A nanobody against the Nostoc bleomycin resistance protein

The starting design is a nanobody (VHH) that sets its three CDR loops against a surface of helices, strands and loops on the bleomycin resistance protein of Nostoc sp.

Target sequence: MWLTKVDHIQLTYPVEVEEKIVEFYTKILLLPEIEKPLSLKANRGKWYALDNMQLHISREQVKRISSKQHVCFVVTNLDQFKEYLLAYQIEIVPDKQPLKGCERFYIFDPAGNRLEIAKFTEV

Starting design: EVQLVESGGGLVQPGGSLTLSCAASGFYFYAFSMAWYRQAPGKKRELVAYIDLMDNTEYMKSVKGRFTISRDNAKNSVYLQMNSLRAEDTAVYYCAAREAYTGREYWGQGTLVTVSS

A model of the two together, with the target as the first chain:
Amino acid sequence: MWLTKVDHIQLTYPVEVEEKIVEFYTKILLLPEIEKPLSLKANRGKWYALDNMQLHISREQVKRISSKQHVCFVVTNLDQFKEYLLAYQIEIVPDKQPLKGCERFYIFDPAGNRLEIAKFTEV
Amino acid sequence: EVQLVESGGGLVQPGGSLTLSCAASGFYFYAFSMAWYRQAPGKKRELVAYIDLMDNTEYMKSVKGRFTISRDNAKNSVYLQMNSLRAEDTAVYYCAAREAYTGREYWGQGTLVTVSS
Repeated sequence: MWLTKVDHIQLTYPVEVEEKIVEFYTKILLLPEIEKPLSLKANRGKWYALDNMQLHISREQVKRISSKQHVCFVVTNLDQFKEYLLAYQIEIVPDKQPLKGCERFYIFDPAGNRLEIAKFTEV
Repeated sequence: EVQLVESGGGLVQPGGSLTLSCAASGFYFYAFSMAWYRQAPGKKRELVAYIDLMDNTEYMKSVKGRFTISRDNAKNSVYLQMNSLRAEDTAVYYCAAREAYTGREYWGQGTLVTVSS
């Protein structure tokens, strides 16, 4: 087997939402920040710990287009996390194409990145 | 400065059609869900049509099948195509934007649609 694991995922954001997206991942999603390598500190963005991998957010000033591209985060308690997000008035987009053994919904970060929130159960 | 500017309102005969447009500026349009609301004289403002960031749409029952909401993210614009218009569709139509991650809402000034009976 050549590939063994995902080391990290990088999402991007335009400059106008930088403060908002940092708040979103740091203070709303409560991801622990990790220190970037010294050689990369001049680049904007943040790195976060997420279980055995990292989530990186990085500034990129390009035109955005609609895309099906997304990250799927697994949560232990889907209903409680949904209620938590609703208390912050975050819009929940329901799953319209159910899969057996998967409960899910979608949210969007301040840059419009699509995030799938899921809980998987054995069938 | 956040601005939502509606256009395309006017006088139309029953059974006719109009297209409303809303041009948005001053915010990051790609992170907002968009909607059209309307308010007739002496009535509460009501949601007419809604489009989210996944292009899912929802409509009030009385307009479903007659009205179509769409968005053009490259032009920071949202549209309402209104067909088979009826006298009860007479109202001021408002464009609204809702920031998906906070629920913060912004509103346009409205455009008048009059359907003669």

All structures and binding effects here are computed, not measured. Numbering is sequential along each chain and follows no antibody scheme.

In CDR1, Y28 lies on target P14, V17, R64 and A111. In CDR2, L53 and M54 cover target F108, and in CDR3, Y101 rests on target K20, F24, I28 and P110. Binder S33, Y50 and R98 surround target E91 with polar contacts. Each mutant is compared with its parent, the best design so far.

Y28->F/M54->L/T102->G sharply decreases predicted affinity. Phenylalanine keeps the ring at 28 but lacks the hydroxyl, a likely source of the hydrogen bond to target A111. Leucine shortens a side chain that reaches target V93, Y106, F108 and R114. The mutant has no reliable pose, so the cause stays open.

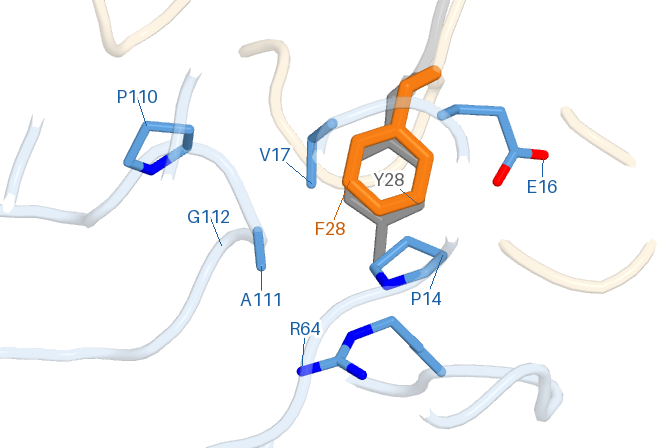
Y28->F near target P14, V17, R64 and A111, with the old side chain gray, the new one orange and target residues blue. Here and below, any dashes link polar atoms that lie close in one sampled model; only those that persist from model to model count as bonds in the text.

With A31->G/N56->D/T102->G, the modelled interaction gets weaker. Aspartate might complement target K96, which binder N56 touches, but the mutant cannot be placed with confidence. The new glycines may loosen their loops.

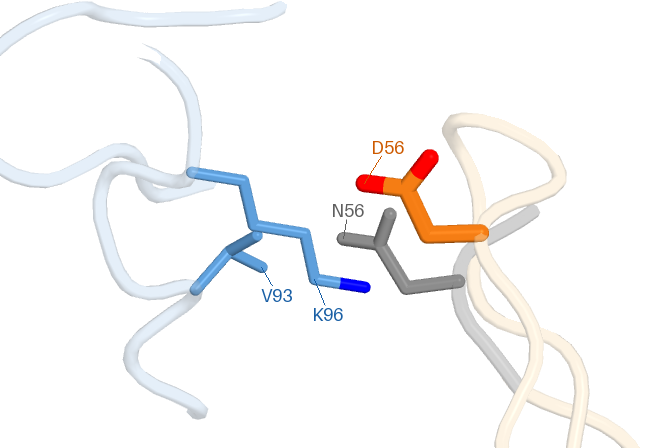
N56->D beside target V93 and K96.

T102->H increases predicted affinity, and this mutant becomes the parent. Histidine, like threonine, only grazes target Y88 and Q89, while binder R104 now sits near the similarly charged target K20. These contacts do not explain the gain.

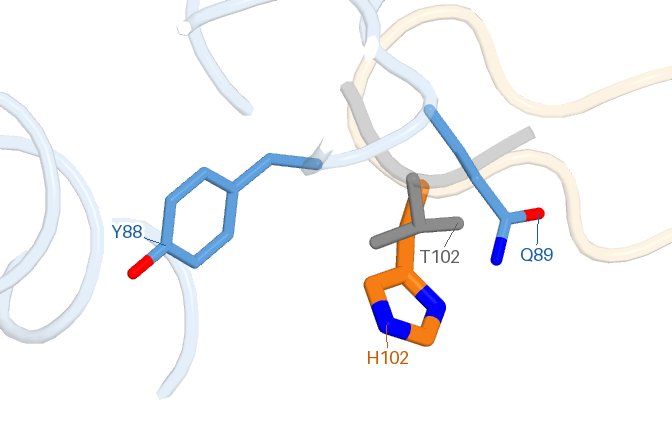
T102->H beside target Y88 and Q89.

Y30->H/L53->Y/N56->L is predicted to be very damaging. In the parent, Y30 hydrogen bonds to the backbone of target R64, and L53 lies against target F108. Histidine may fall short and tyrosine may crowd, though no dependable pose is available to check.

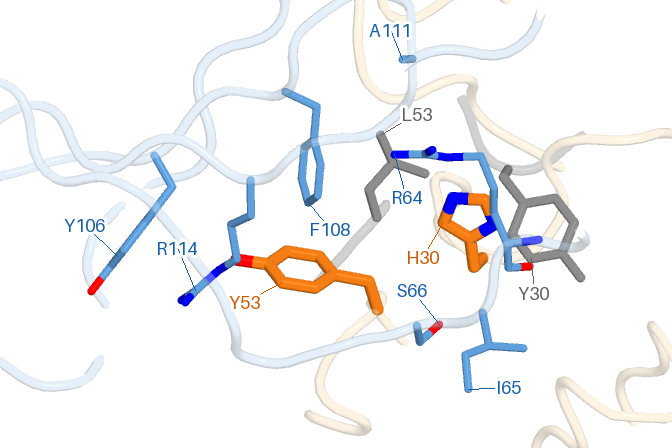
Y30->H/L53->Y near target R64, I65 and F108.

Y30->D/Y101->K/G103->L makes the modelled interaction much weaker. The pose is uncertain, but lysine plausibly suits the largely nonpolar patch of target F24, I28 and P110 less well than the ring of binder Y101, especially with positive target K20 alongside.

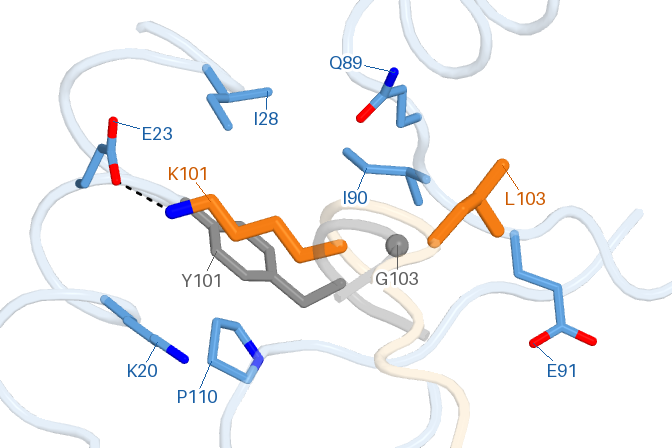
Y101->K/G103->L near target K20, I28, Q89 and P110.

For Y28->N/Y30->F/N56->T, predicted affinity decreases steeply. Asparagine removes the ring lying on target P14 and V17, and phenylalanine lacks the hydroxyl that probably bonds to the backbone of target R64. Without a trustworthy pose, neither can be singled out.

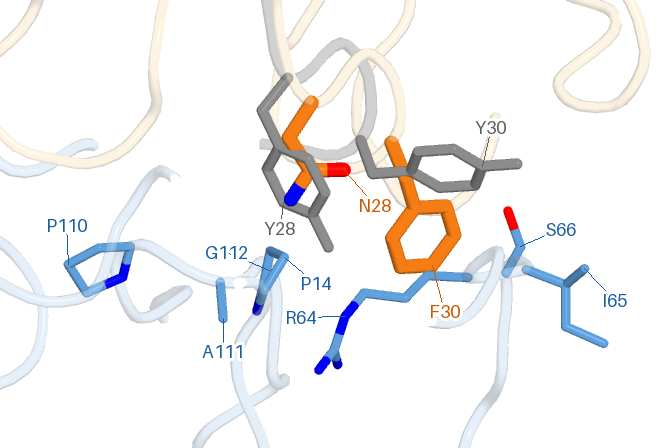
Y28->N/Y30->F near target P14, R64 and A111.

G103->H is predicted to be damaging. Histidine leans on target Q89, which glycine only brushes, but binder R98 loses its hydrogen bond to that residue's backbone. The added packing appears to cost a neighbor more than it supplies.

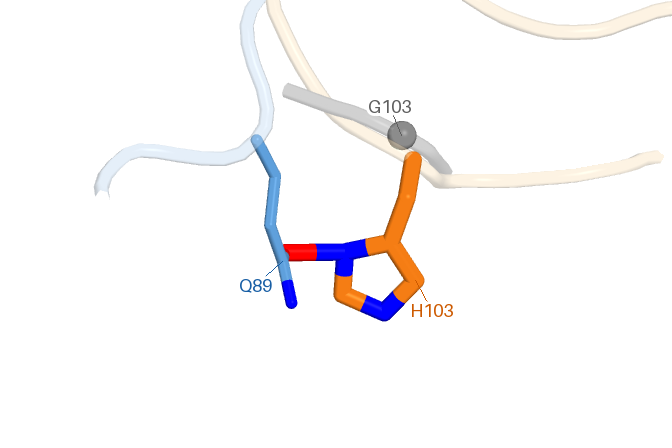
G103->H beside target Q89.

Under D52->G/L53->W/Y101->L, the modelled interaction gets far weaker. Removing binder D52 could relieve repulsion from target E91, but the mutant also adds bulk where the parent meets target F108 and gives up the tyrosine bonded to target E23. Its placement is unresolved.

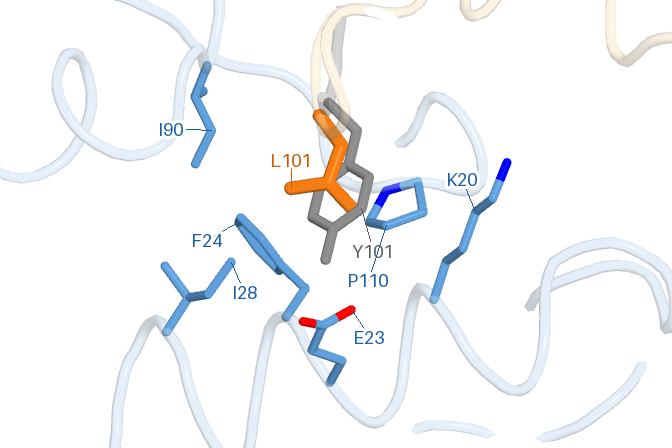
Y101->L, laid onto the parent's pose, near target E23, F24, I28 and P110.

E58->K/R104->T is predicted to be advantageous, and both substitutions carry forward. Binder position 58 has no persistent target contact before or after. Threonine removes a positive charge near target K20, so reduced repulsion is a reasonable explanation, although neither substitution is tested alone.

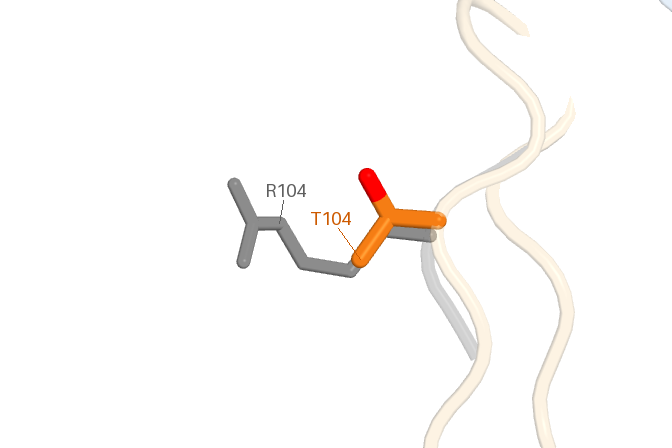
R104->T, with no target residue close enough to draw.

G103->H, made on this new parent, greatly decreases predicted affinity. Histidine again meets target Q89, and binder R98 again loses its bond to that backbone. New packing between binder Y101 and target I90 apparently cannot compensate.

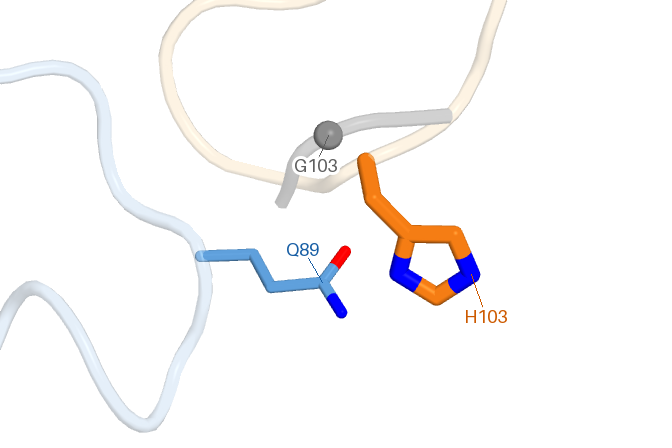
G103->H next to target Q89.

Y28->F/Y30->V/G103->K leaves the modelled interaction much weaker. All the new side chains touch the target, but the tyrosines' hydrogen bonds to target R64 and A111 disappear, as does the bond from binder R98 to target Q89. In this pose, packing seems a poor replacement for those bonds.

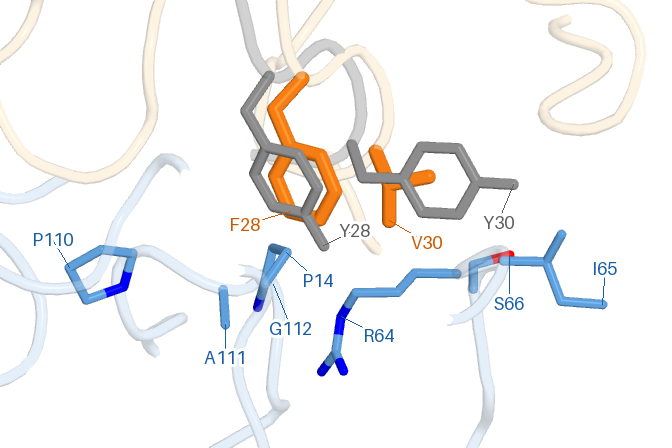
Y28->F/Y30->V near target P14, R64, I65 and A111.

Y30->F/A31->L/Y101->F is predicted to be highly damaging. The phenylalanines keep packing but lose hydrogen bonds to target R64 and E23. Leucine presses on target A111 and G112, while binder Y28 loses its hold on target A111 and its bond to target R64. The larger residue at 31 may be displacing it.

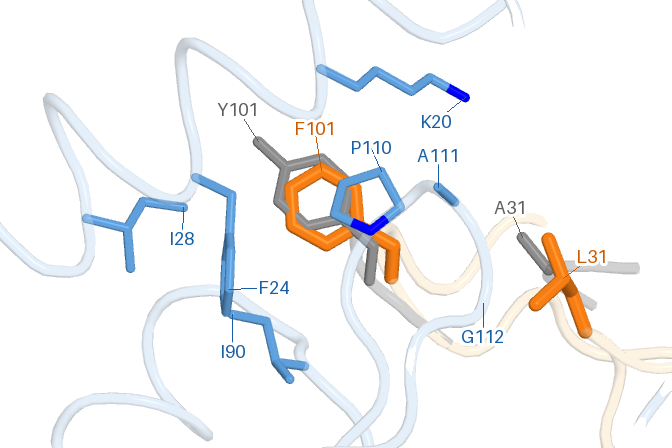
A31->L/Y101->F near target F24, P110, A111 and G112.

With S33->R/N56->E/G103->H, the modelled interaction gets stronger, and this mutant becomes the parent. Binder H103 now pairs backbone to backbone with target Q89 and hydrogen bonds to target E91. Binder R33 only skims that glutamate, to which serine was bonded, and E56 loses touch with target K96.

The wider interface shifts too. Binder D55 and the L53 backbone gain hydrogen bonds to target S66, while binder Y28 and Y50 lose theirs to the target. Since G103->H alone is predicted to be damaging, its companions probably change the setting in which it sits.

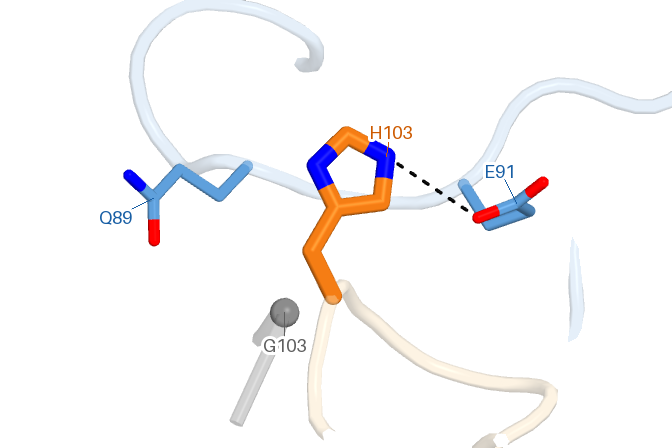
G103->H beside target Q89 and E91.

Y30->V/R98->K/H103->K leaves predicted affinity about unchanged, so the parent stays. Valine still touches target R64, and binder R98 has little contact left to lose. Lysine at 103 keeps the backbone pairing with target Q89 but drops the hydrogen bond to target E91, suggesting that this bond is dispensable here.

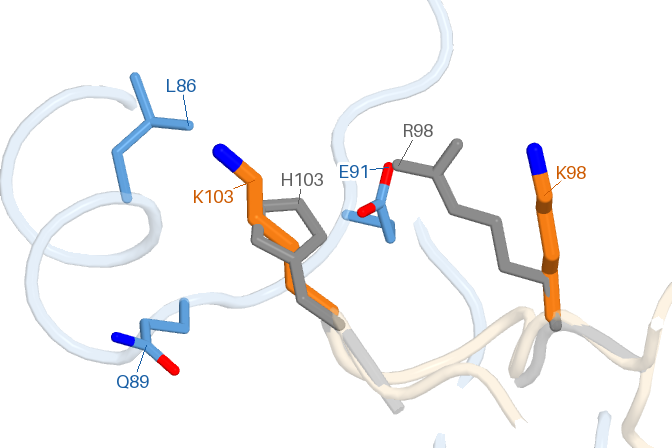
R98->K/H103->K near target L86, Q89 and E91.

For Y30->V/R33->S/H102->L, predicted affinity decreases markedly. Valine scarcely reaches target R64, and serine does not recover its old bond to target E91. Position 102 moves its packing from target Q89 to I90, and binder H103 loses its backbone pairing. Because the previous mutant accommodates valine, the other substitutions are the likelier causes.

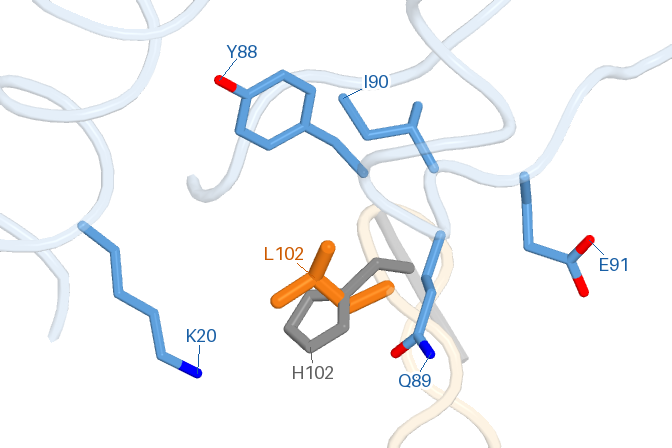
H102->L near target Q89, I90 and E91.

Y30->E/L53->N/A100->F makes the modelled interaction far weaker. Glutamate gains a salt bridge to target K63, but target G112 loses its packing against binder positions 30 and 53. Backbone pairing with target E91 passes from binder Y101 to F100, hinting at a shifted loop. Even a new salt bridge from binder R33 to target E91 does not appear to offset these changes.

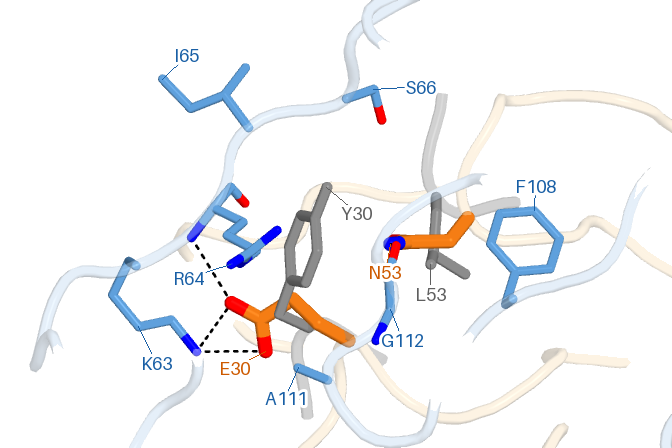
Y30->E/L53->N near target K63, R64, F108 and G112.

Y28->F/K58->E/H103->G is predicted to be tolerated, with no clear gain, and the parent is kept. Phenylalanine matches the packing of a tyrosine that no longer hydrogen bonds. Glutamate turns repulsion from target K96 into a salt bridge, while glycine gives up the bonds to target Q89 and E91. Gain and loss may cancel.

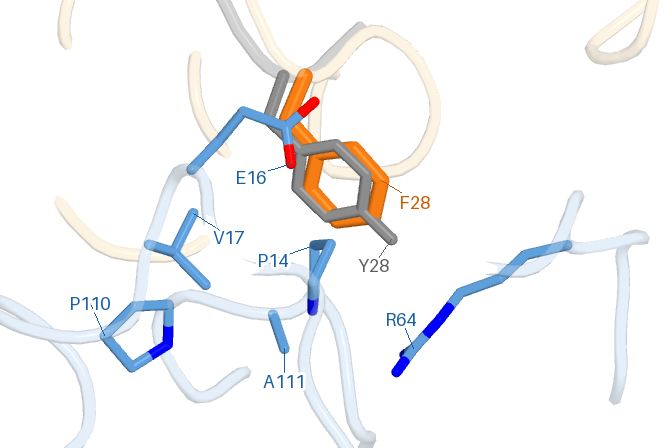
Y28->F near target P14, V17 and A111.

Y28->W/M54->I/H102->G increases predicted affinity, and all three substitutions are kept. Tryptophan retains the tyrosine's packing, extends it to target R64 and hydrogen bonds to the backbone of target A111, presumably through its ring NH. Isoleucine keeps contact with target R114 and adds S67 and K68. Glycine eases away from target Q89, and binder H103 trades its backbone pairing for another hydrogen bond to that backbone. Binder R33 and E56 gain salt bridges to target E91 and K96, respectively. The credit belongs to the set.

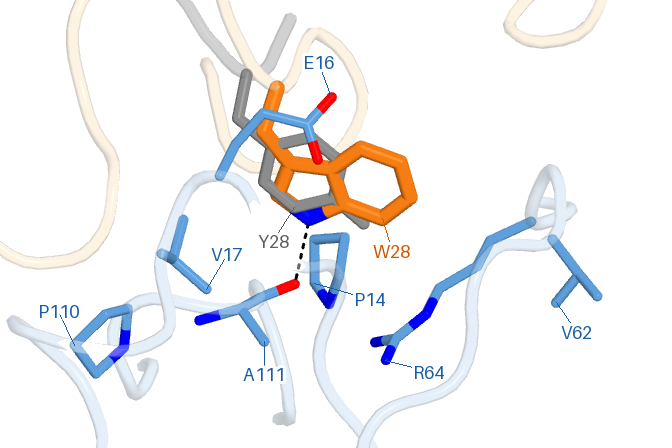
Y28->W near target P14, V17, R64 and A111.

This mutant is the best design overall, with predicted affinity far above the start. It carries Y28->W/S33->R/M54->I/N56->E/E58->K/T102->G/G103->H/R104->T, and its interface is modelled with confidence.

Final design: EVQLVESGGGLVQPGGSLTLSCAASGFWFYAFRMAWYRQAPGKKRELVAYIDLIDETKYMKSVKGRFTISRDNAKNSVYLQMNSLRAEDTAVYYCAAREAYGHTEYWGQGTLVTVSS

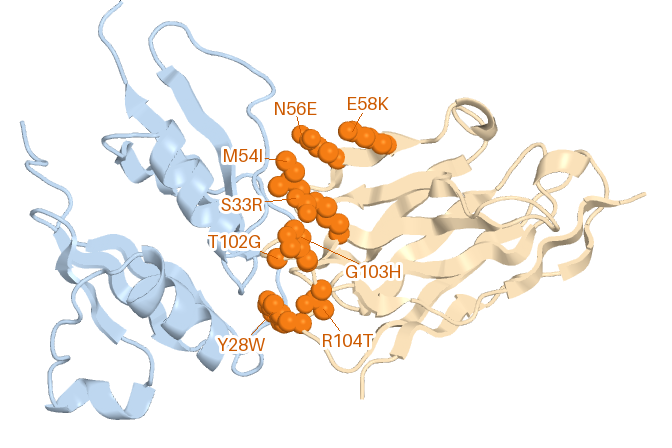
The final complex, with the target pale blue, the binder pale orange and side chains that differ from the start as orange spheres.

Against this target, the predictions favor aromatic anchors at binder positions 28 and 101: tryptophan on target P14, V17, R64 and A111, and tyrosine on target F24, I90 and P110. Between them, binder Y30 covers target R64 and G112, compact nonpolar L53 and A100 cover target F108, and I54 meets target R114. The favored design answers target charges, with binder R33 opposite target E91 and binder E56 and E99 opposite target K96 and K20. Hydrogen bonds from binder D55 and N73 to target S66, and from binder positions 101 and 103 to the target backbone at E91 and Q89, complete the interface.

The predictions disfavor combinations that replace binder Y101 or L53, enlarge A31 or A100, or break the hydrogen bonding to the backbone of target Q89 without a compensating gain. Positive charge near target K20 also seems best avoided. Most of these preferences come from grouped substitutions, and binder positions 102 and 103 show that the same side chain can fare differently in different company.